# Charge Beside Grease: Fitting a Nanobody to an RNA Helicase

The target is an RNA helicase from Gammaproteobacteria, and the patch of it studied here mixes very different chemistry in a small area. Acidic residues Asp23, Asp24 and Asp70 lie on helices. Close by are the aromatic rings of Tyr21 and Phe75, a small neutral stretch at Gly18 and Cys19, and a run of Arg74, Phe75, Arg76 and Val77 with an exposed backbone. A binder has to answer charge with charge, cover the greasy parts, and avoid burying a polar group with no partner.

The binder is a nanobody, a single antibody domain that makes contact mostly through three loops, CDR1, CDR2 and CDR3. Its residues are numbered sequentially along the chain, not by an antibody scheme. All structures and outcomes here are computed from models and interface scores; none is measured in the laboratory.

Target sequence: MDVKSLAAWMQLELEKQGCLYQDDVVDHAIKSCAEELLRENADGNQVIGRNTLDEFKKLNSETVVWVRPDKYWRFRVPEDEEGRDARG

Starting nanobody sequence: QVQLQESGGGLVQPGGSLRLSCAASGSTDNILVLGWYRQDPGKGRELVALIKRLGGTRYAGSVKGRFTISRDNAKNTVYLEMSSLKPEDTAVYYCNALTRVSLYGGAEFWGQGTQVTVSS

The two are predicted to dock like this:
């Protein structure tokens, strides 16, 4: 599994389920023997690597937001502020 | 367009139980995620629990092990079974639906809220 295939999986999972938690992406990468696509954040937790995140952003442009408090992605709604971040 | 109607709130003693229900009507075929949020006065809404289209669930850490979310897709209804209730669970509880409107966008709907009060 490489950067583009993980990003594609993320997009398909988001479309199928309606939301996508970063913890579930990390779990999928581990189960797919692709831990090299993960990184450690400042708190010592595993998160997706920036290259994968960049590829994921290309697949959904402005239609998906990151909900910071709960650490997941969902489709944008009209009430959301501009940008890719939402308060939840 | 989706309408959400909550029920089941009320006053309960610490350690007690309540079951919240939220019935969805309107354009319900497009509902992907159903959830419960709660809000204290003067604060933002916080996630309590949600259930994804295919049944996966998420819970706030403060309610894990005590609350259970479930959905009945045939009735377009989501439930929150609350047990071992604490005074800290006192809040207005809101039902939330995330829908798909197009391939690249969605809509969010909220119920009117139902009060849960945990007090001796």
């Amino acid at each position: 599994m490489d950067v583009k295939s993980l990003a594609a999986w993320m997009q398909l999972e988001l479309e199928k389920q309606g939301c996508l938690y970063q913890d579930d992406v990390v779990d999928h990468a581990i189960k797919s023997c692709a831990e090299e696509l993960l990184r450690e954040n400042a708190d010592g937790n595993q998160v997706i690597g920036r290259n994968t995140l960049d590829e994921f952003k290309k697949l959904n442009s402005e239609t998906v937001v990151w909900v910071r408090p709960d650490k997941y992605w969902r489709f944008r709604v009209p009430e959301d502020e501009e940008g890719r971040d939402a308060r939840g | 367009q989706v309408q959400l109607q909550e029920s089941g709130g009320g006053l309960v003693q610490p350690g007690g139980s309540l079951r919240l229900s939220c019935a969805a009507s309107g354009s319900t075929d497009n509902i992907l995620v159903l959830g419960w949020y709660r809000q204290d006065p003067g604060k933002g809404r916080e996630l309590v629990a949600l259930i994804k289209r295919l049944g996966g669930t998420r819970y706030a850490g403060s309610v894990k092990g005590r609350f259970t979310i479930s959905r009945d897709n045939a009735k377009n209804t989501v439930y929150l079974e609350m047990s071992s209730l604490k005074p800290e669970d006192t809040a207005v509880y809101y039902c939330n639906a995330l829908t798909r409107v197009s391939l690249y966008g969605g809509a969010e709907f909220w119920g009117q809220g139902t009060q849960v009060t945990v007090s001796s």

The starting design is the first current lead. Each variant is built on the current lead and compared with it.

## K52R

Q: Lys52 sits in CDR2. What happens if it becomes arginine, another positively charged residue?

A: K52R is inferior by the score, so lysine stays. In the current lead, Lys52 packs against the target's Gln17 and Cys19 and forms a salt bridge with Asp24. The model finds no reliable placement for Arg52. Since the charge is unchanged, the likely difficulty is arginine's larger, bulkier end group.

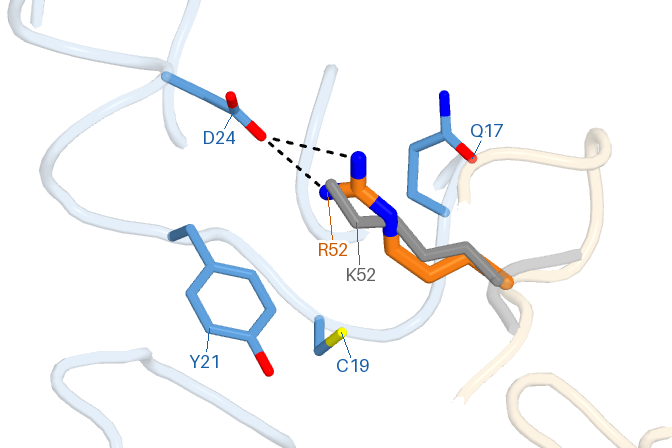
K52R beside target residues Gln17, Cys19, Tyr21 and Asp24, with the old side chain in gray, the new one in orange and the target in blue. Only one of the repeated predictions is pictured each time, with dashes for its possible hydrogen bonds; some don't hold up in repeat predictions, and the text doesn't count them.

## K52H and G106I

Q: What if Lys52 becomes histidine while Gly106, in CDR3, becomes isoleucine?

A: This pair is expected to hurt badly, and neither change is kept. Lys52 brings its salt bridge to Asp24, while Gly106 pairs backbone to backbone with the target's Arg76. Neither new residue is placed with confidence. Histidine is shorter and mostly uncharged, and isoleucine is far bulkier than glycine; either could be at fault, and the pair cannot say which.

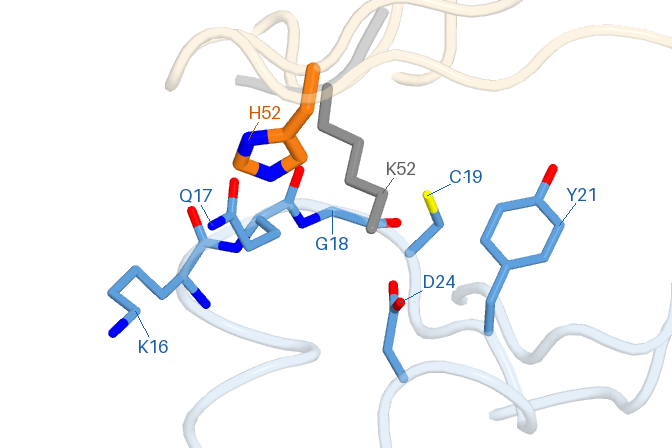
K52H, laid onto the earlier design's pose, near target residues Lys16, Gln17, Gly18, Cys19, Tyr21 and Asp24.

## R58L and R100I

Q: Two arginines become greasy here: Arg58 in CDR2 turns into leucine, and Arg100 in CDR3 into isoleucine. How does the variant fare?

A: It is computed to be strongly unfavorable, and both arginines remain. Arg58 packs on the target's Tyr21 and forms salt bridges with Asp23 and Asp24; Arg100 lies against Phe75. The replacements have no dependable pose. Losing two positive charges near an acidic patch is a plausible cause, though the blame cannot be divided between them.

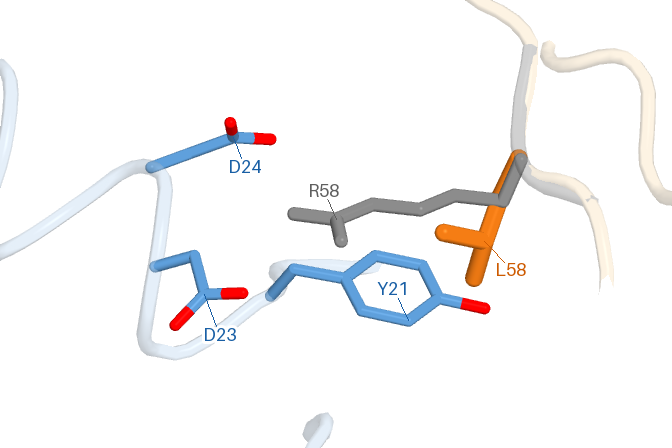
R58L, laid onto the earlier design's pose, near target residues Tyr21, Asp23 and Asp24.

## R58I

Q: What does position 58 do when it changes alone, from arginine to isoleucine?

A: R58I is far inferior by the score, and the current lead is unchanged. This time one change carries the whole effect. The arginine's salt bridges to Asp23 and Asp24 have no possible replacement in isoleucine, which has no charge, and the model is unsure where the new side chain goes. The lost charge pairing is the likeliest reason.

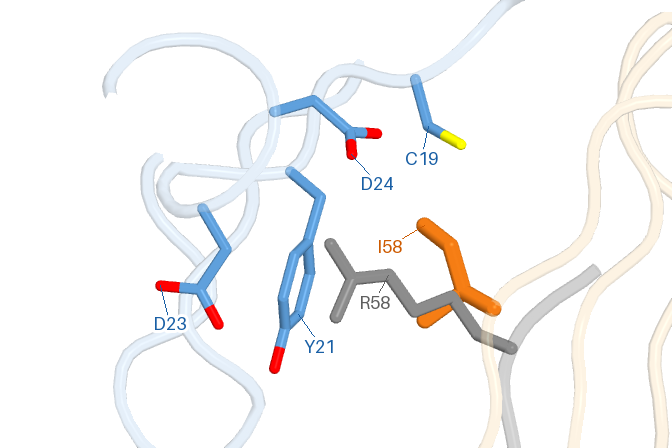
R58I near target residues Cys19, Tyr21, Asp23 and Asp24.

## K52M and G106A

Q: Suppose Lys52 becomes methionine, long but uncharged, and Gly106 becomes alanine, adding just one methyl group. What then?

A: The variant is computed to be neutral, about level with the current lead, and is not adopted. Met52 still packs on Gln17 and Cys19 and also reaches Tyr21, but it cannot keep the salt bridge to Asp24. Ala106 keeps its backbone pairing with Arg76 and gains contact with Phe75. Nearby, the binder's Arg53 loses a hydrogen bond to the backbone of Lys16. Gains and losses may offset one another.

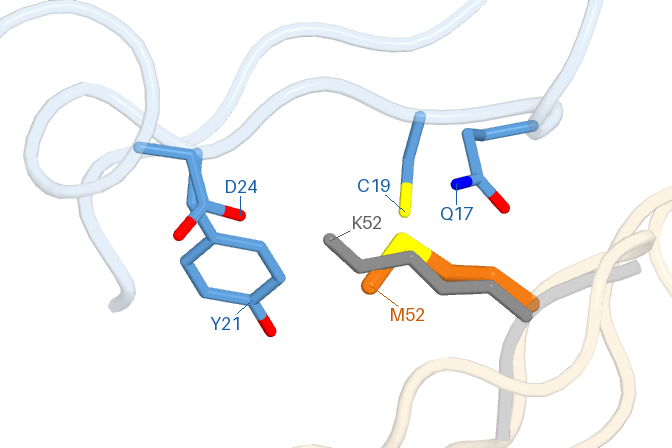
K52M near target residues Gln17, Cys19, Tyr21 and Asp24.

## L54I

Q: Leu54, also in CDR2, becomes isoleucine, a side chain of the same size with a different branch point. Does it matter?

A: Hardly: L54I is expected neither to help nor to hurt, and leucine is retained. Both residues pack on the target's Lys16 and Gln17, and both keep the hydrogen bond that the binder's own backbone makes to Gln17. With size and greasiness matched, an even result is unsurprising.

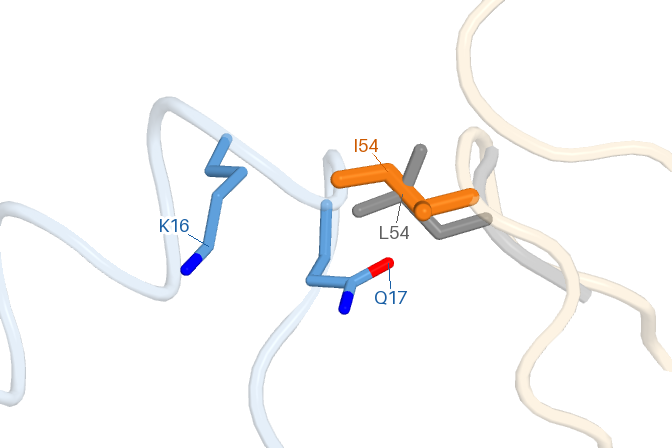
L54I near target residues Lys16 and Gln17.

## R100I and Y104S

Q: Now two CDR3 residues change together, Arg100 to isoleucine and Tyr104 to serine. What is the result?

A: The pair is computed to be heavily unfavorable and is dropped. Arg100 lies against Phe75, whereas Tyr104 has only marginal contact with Thr63. Neither new side chain has a trustworthy position. One change removes a charge and the other an aromatic ring, so the cause stays shared.

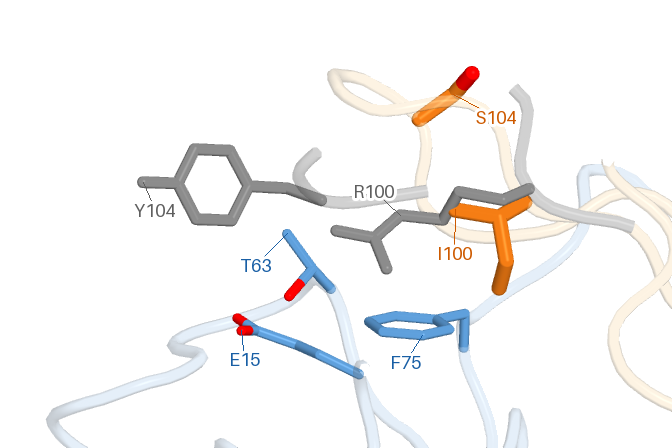
R100I and Y104S, laid onto the earlier design's pose, near target residues Glu15, Thr63 and Phe75.

## L32Y

Q: In CDR1, Leu32 becomes tyrosine, which is larger, aromatic and partly polar. Can the site take it?

A: Apparently not, as L32Y is far inferior by the score and leucine stays. Leu32 covers Gly18 and Phe75 on the target. The model cannot settle on a pose for Tyr32, and the simplest inference is that the ring is too big for the space leucine fills.

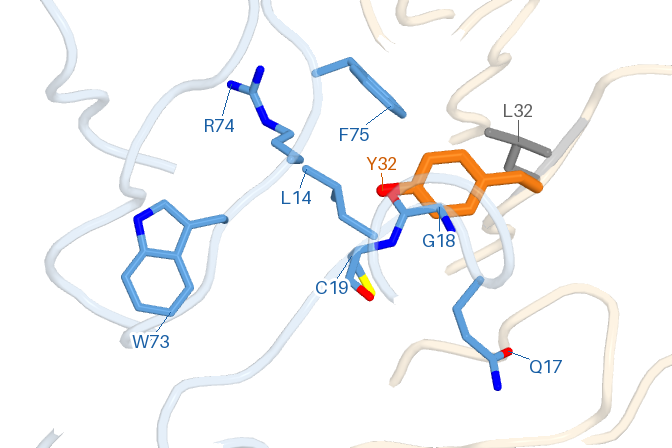
L32Y, laid onto the earlier design's pose, near target residues Leu14, Gln17, Gly18, Cys19, Trp73, Arg74 and Phe75.

## R100T

Q: What if Arg100 alone becomes threonine, a short and uncharged residue?

A: R100T is expected to hurt a great deal, and the current lead keeps its arginine. The old side chain rests on Phe75; the new one has no confident location. Threonine gives up both the length and the charge of arginine, and this variant does not separate the two.

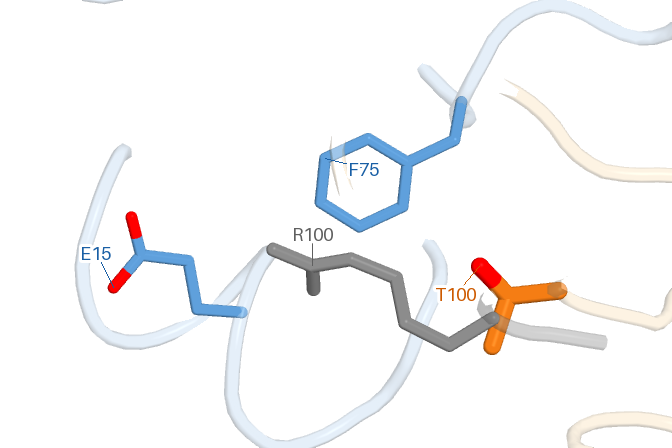
R100T near target residues Glu15 and Phe75.

## R100M

Q: Methionine is long and flexible like arginine, but has no charge. Does R100M do any better?

A: No, it too is computed to be strongly unfavorable and is set aside. Again the packing on Phe75 gives way to an uncertain pose. Because methionine retains much of arginine's reach, the result suggests that the positive charge matters here, although the listed contacts show no charged partner for it.

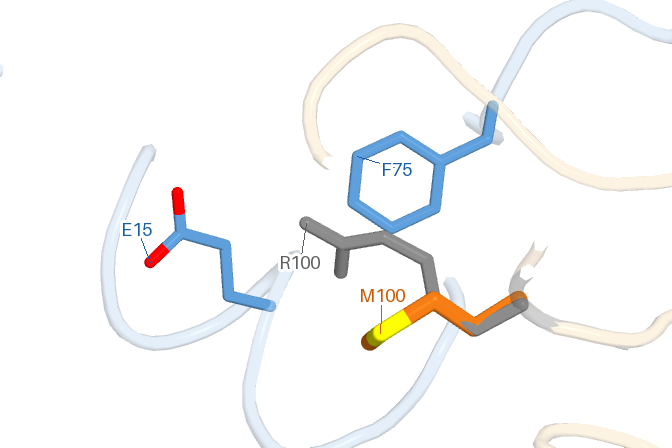
R100M, laid onto the earlier design's pose, near target residues Glu15 and Phe75.

## V33D

Q: Val33 of CDR1 becomes aspartate, similar in size but negatively charged. What follows?

A: V33D is much inferior by the score, so valine remains. Val33 packs on Gly18 and Cys19, a neutral part of the target, and Asp33 cannot be placed reliably. A likely reason is that a full charge is costly to bury where nothing pairs with it.

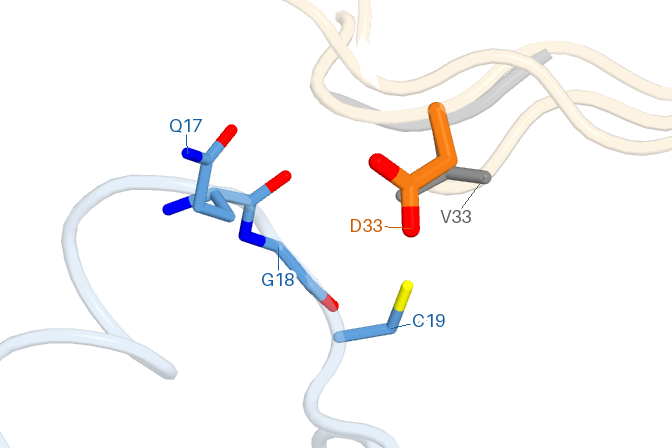
V33D, laid onto the earlier design's pose, near target residues Gln17, Gly18 and Cys19.

## K52R and R100W

Q: K52R returns, now joined by a change of Arg100 to tryptophan, a large aromatic. Does the ring suit Phe75?

A: There is no sign that it does. The pair is expected to hurt severely, and neither change carries forward. Both new side chains lack a confident pose. K52R alone costs less than this, which hints that R100W adds harm of its own; tryptophan brings aromatic surface but no charge.

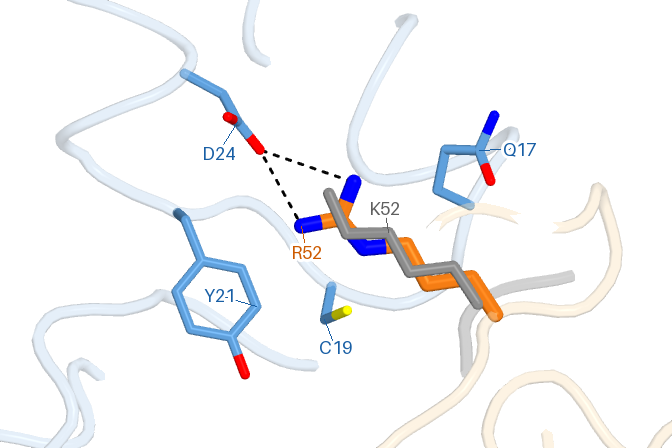
K52R near target residues Gln17, Cys19, Tyr21 and Asp24.

## L50D and A107Y

Q: Leu50 in CDR2 becomes aspartate, and Ala107 in CDR3 becomes tyrosine. How does the current lead compare?

A: It stays well ahead, since this variant is computed to be very unfavorable. Leu50 packs on the target's Tyr21, while Ala107 only grazes Val77. The poses of both replacements are unclear. Aspartate puts a negative charge in a region that already holds Asp23 and Asp24, and tyrosine adds much bulk; either might be responsible.

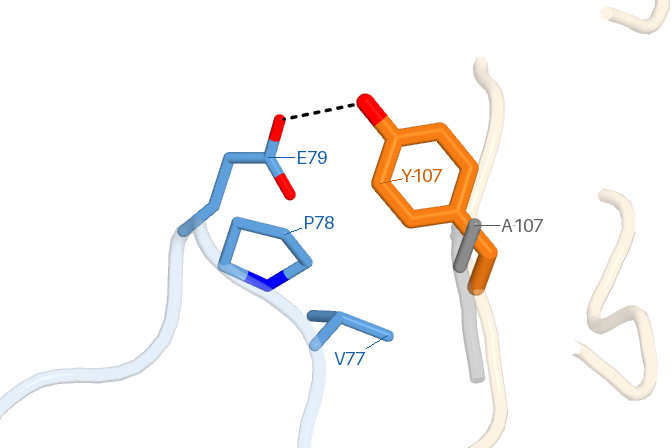
A107Y near target residues Val77, Pro78 and Glu79.

## L32I

Q: Leu32 now becomes isoleucine, equal in size and just as greasy. Is this swap as mild as it looks?

A: Far from it: L32I is greatly inferior by the score, and leucine holds its place. Leu32 touches Gly18 and Phe75, but the model has no firm position for Ile32. Size and polarity barely differ, so side-chain shape is the remaining suspect.

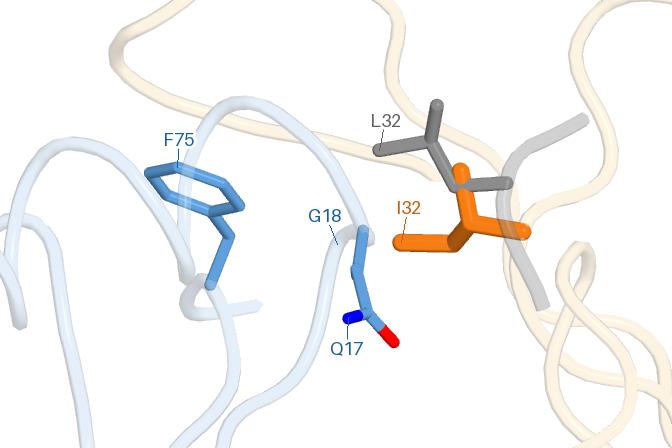
L32I near target residues Gln17, Gly18 and Phe75.

## G106A and E108H

Q: In CDR3, Gly106 becomes alanine and Glu108 becomes histidine. What does this pair do?

A: It is superior by the score, and both changes carry forward into a new current lead. Ala106 keeps the backbone pairing with Arg76 and adds contact with Phe75. His108 packs on Val77, as Glu108 did. Removing a negative charge while adding a little greasy contact may account for the gain, but the two contributions are not isolated.

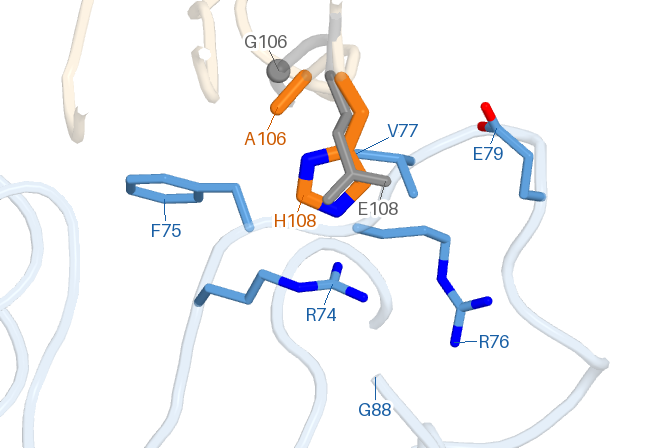
G106A and E108H near target residues Arg74, Phe75, Arg76, Val77, Glu79 and Gly88.

## L103T

Q: On this updated lead, Leu103 of CDR3 becomes threonine, which is smaller and more polar. Does the interface notice?

A: It does not seem to. L103T is computed to be neutral, and leucine is kept. Neither residue has a steady contact with the target, which fits a change that makes no clear difference.

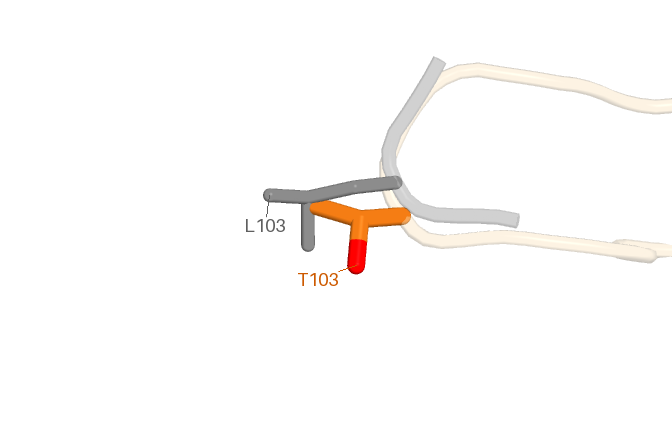
L103T in CDR3, with no target residue close enough to be drawn.

## V33T

Q: Val33 becomes threonine, nearly the same size, with a hydroxyl in place of a methyl. What happens?

A: V33T is expected to help greatly, and it joins G106A and E108H in the current lead. Thr33 packs on Gly18 and Cys19 just as valine did, while the binder's Leu50 loses its contacts with Cys19 and Tyr21. The contacts therefore do not explain the size of the gain; they show only that a small, uncharged polar group fits here.

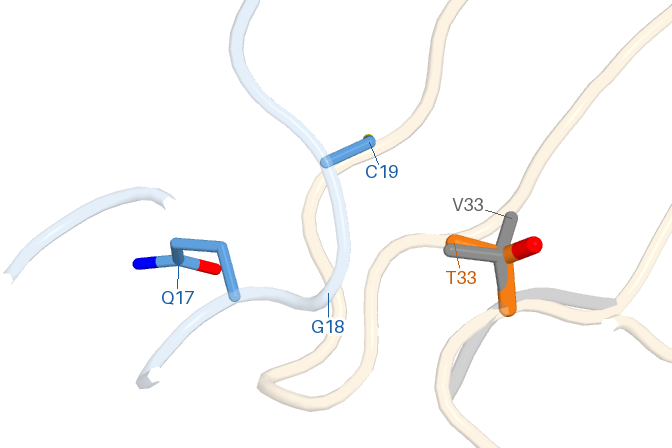
V33T near target residues Gln17, Gly18 and Cys19.

## The final design

The best design overall carries V33T, G106A and E108H. It is far superior to the starting design by the score, though its modelled interface is only moderately confident.

Final nanobody sequence: QVQLQESGGGLVQPGGSLRLSCAASGSTDNILTLGWYRQDPGKGRELVALIKRLGGTRYAGSVKGRFTISRDNAKNTVYLEMSSLKPEDTAVYYCNALTRVSLYGAAHFWGQGTQVTVSS

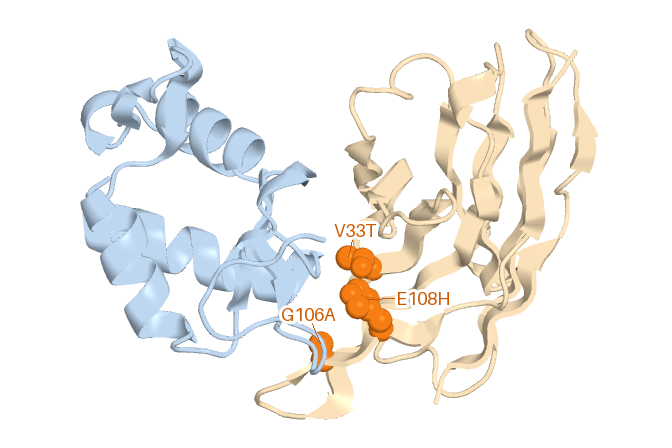
The whole final complex, with the target in pale blue, the binder in pale orange and the side chains that differ from the start as orange spheres.

## What this target wants from a binder

The predictions favor positive charge facing the acidic helix. Arg58 is the clearest case: it pairs with Asp23 and Asp24, and replacing it with isoleucine alone is computed to be very costly. Position 52 is subtler. Lysine beats arginine there, yet methionine breaks even when paired with G106A, so the salt bridge to Asp24 looks useful but not proven essential.

Arginine is also favored at position 100, against Phe75. Threonine and methionine each fail there alone, and isoleucine and tryptophan fail in combinations. An uncharged replacement is best avoided, even a long one.

Around Gly18 and Cys19, fit is decisive. Position 32 wants leucine specifically, since both tyrosine and isoleucine are predicted to do badly. Position 33 wants something small and uncharged, with threonine preferred over valine and aspartate to be avoided. Position 54 is more forgiving, accepting leucine or isoleucine over Lys16 and Gln17.

Along Arg76 and Val77, the predictions favor a tiny residue at 106 that preserves the backbone pairing. Alanine serves well, while isoleucine appears only in a failed pair. Histidine at 108 is promising, but its share of the credit is unknown.

The broad lesson is to match charge where the target offers a partner, keep charge away from its neutral stretch, and never assume that a similar side chain will fit equally well.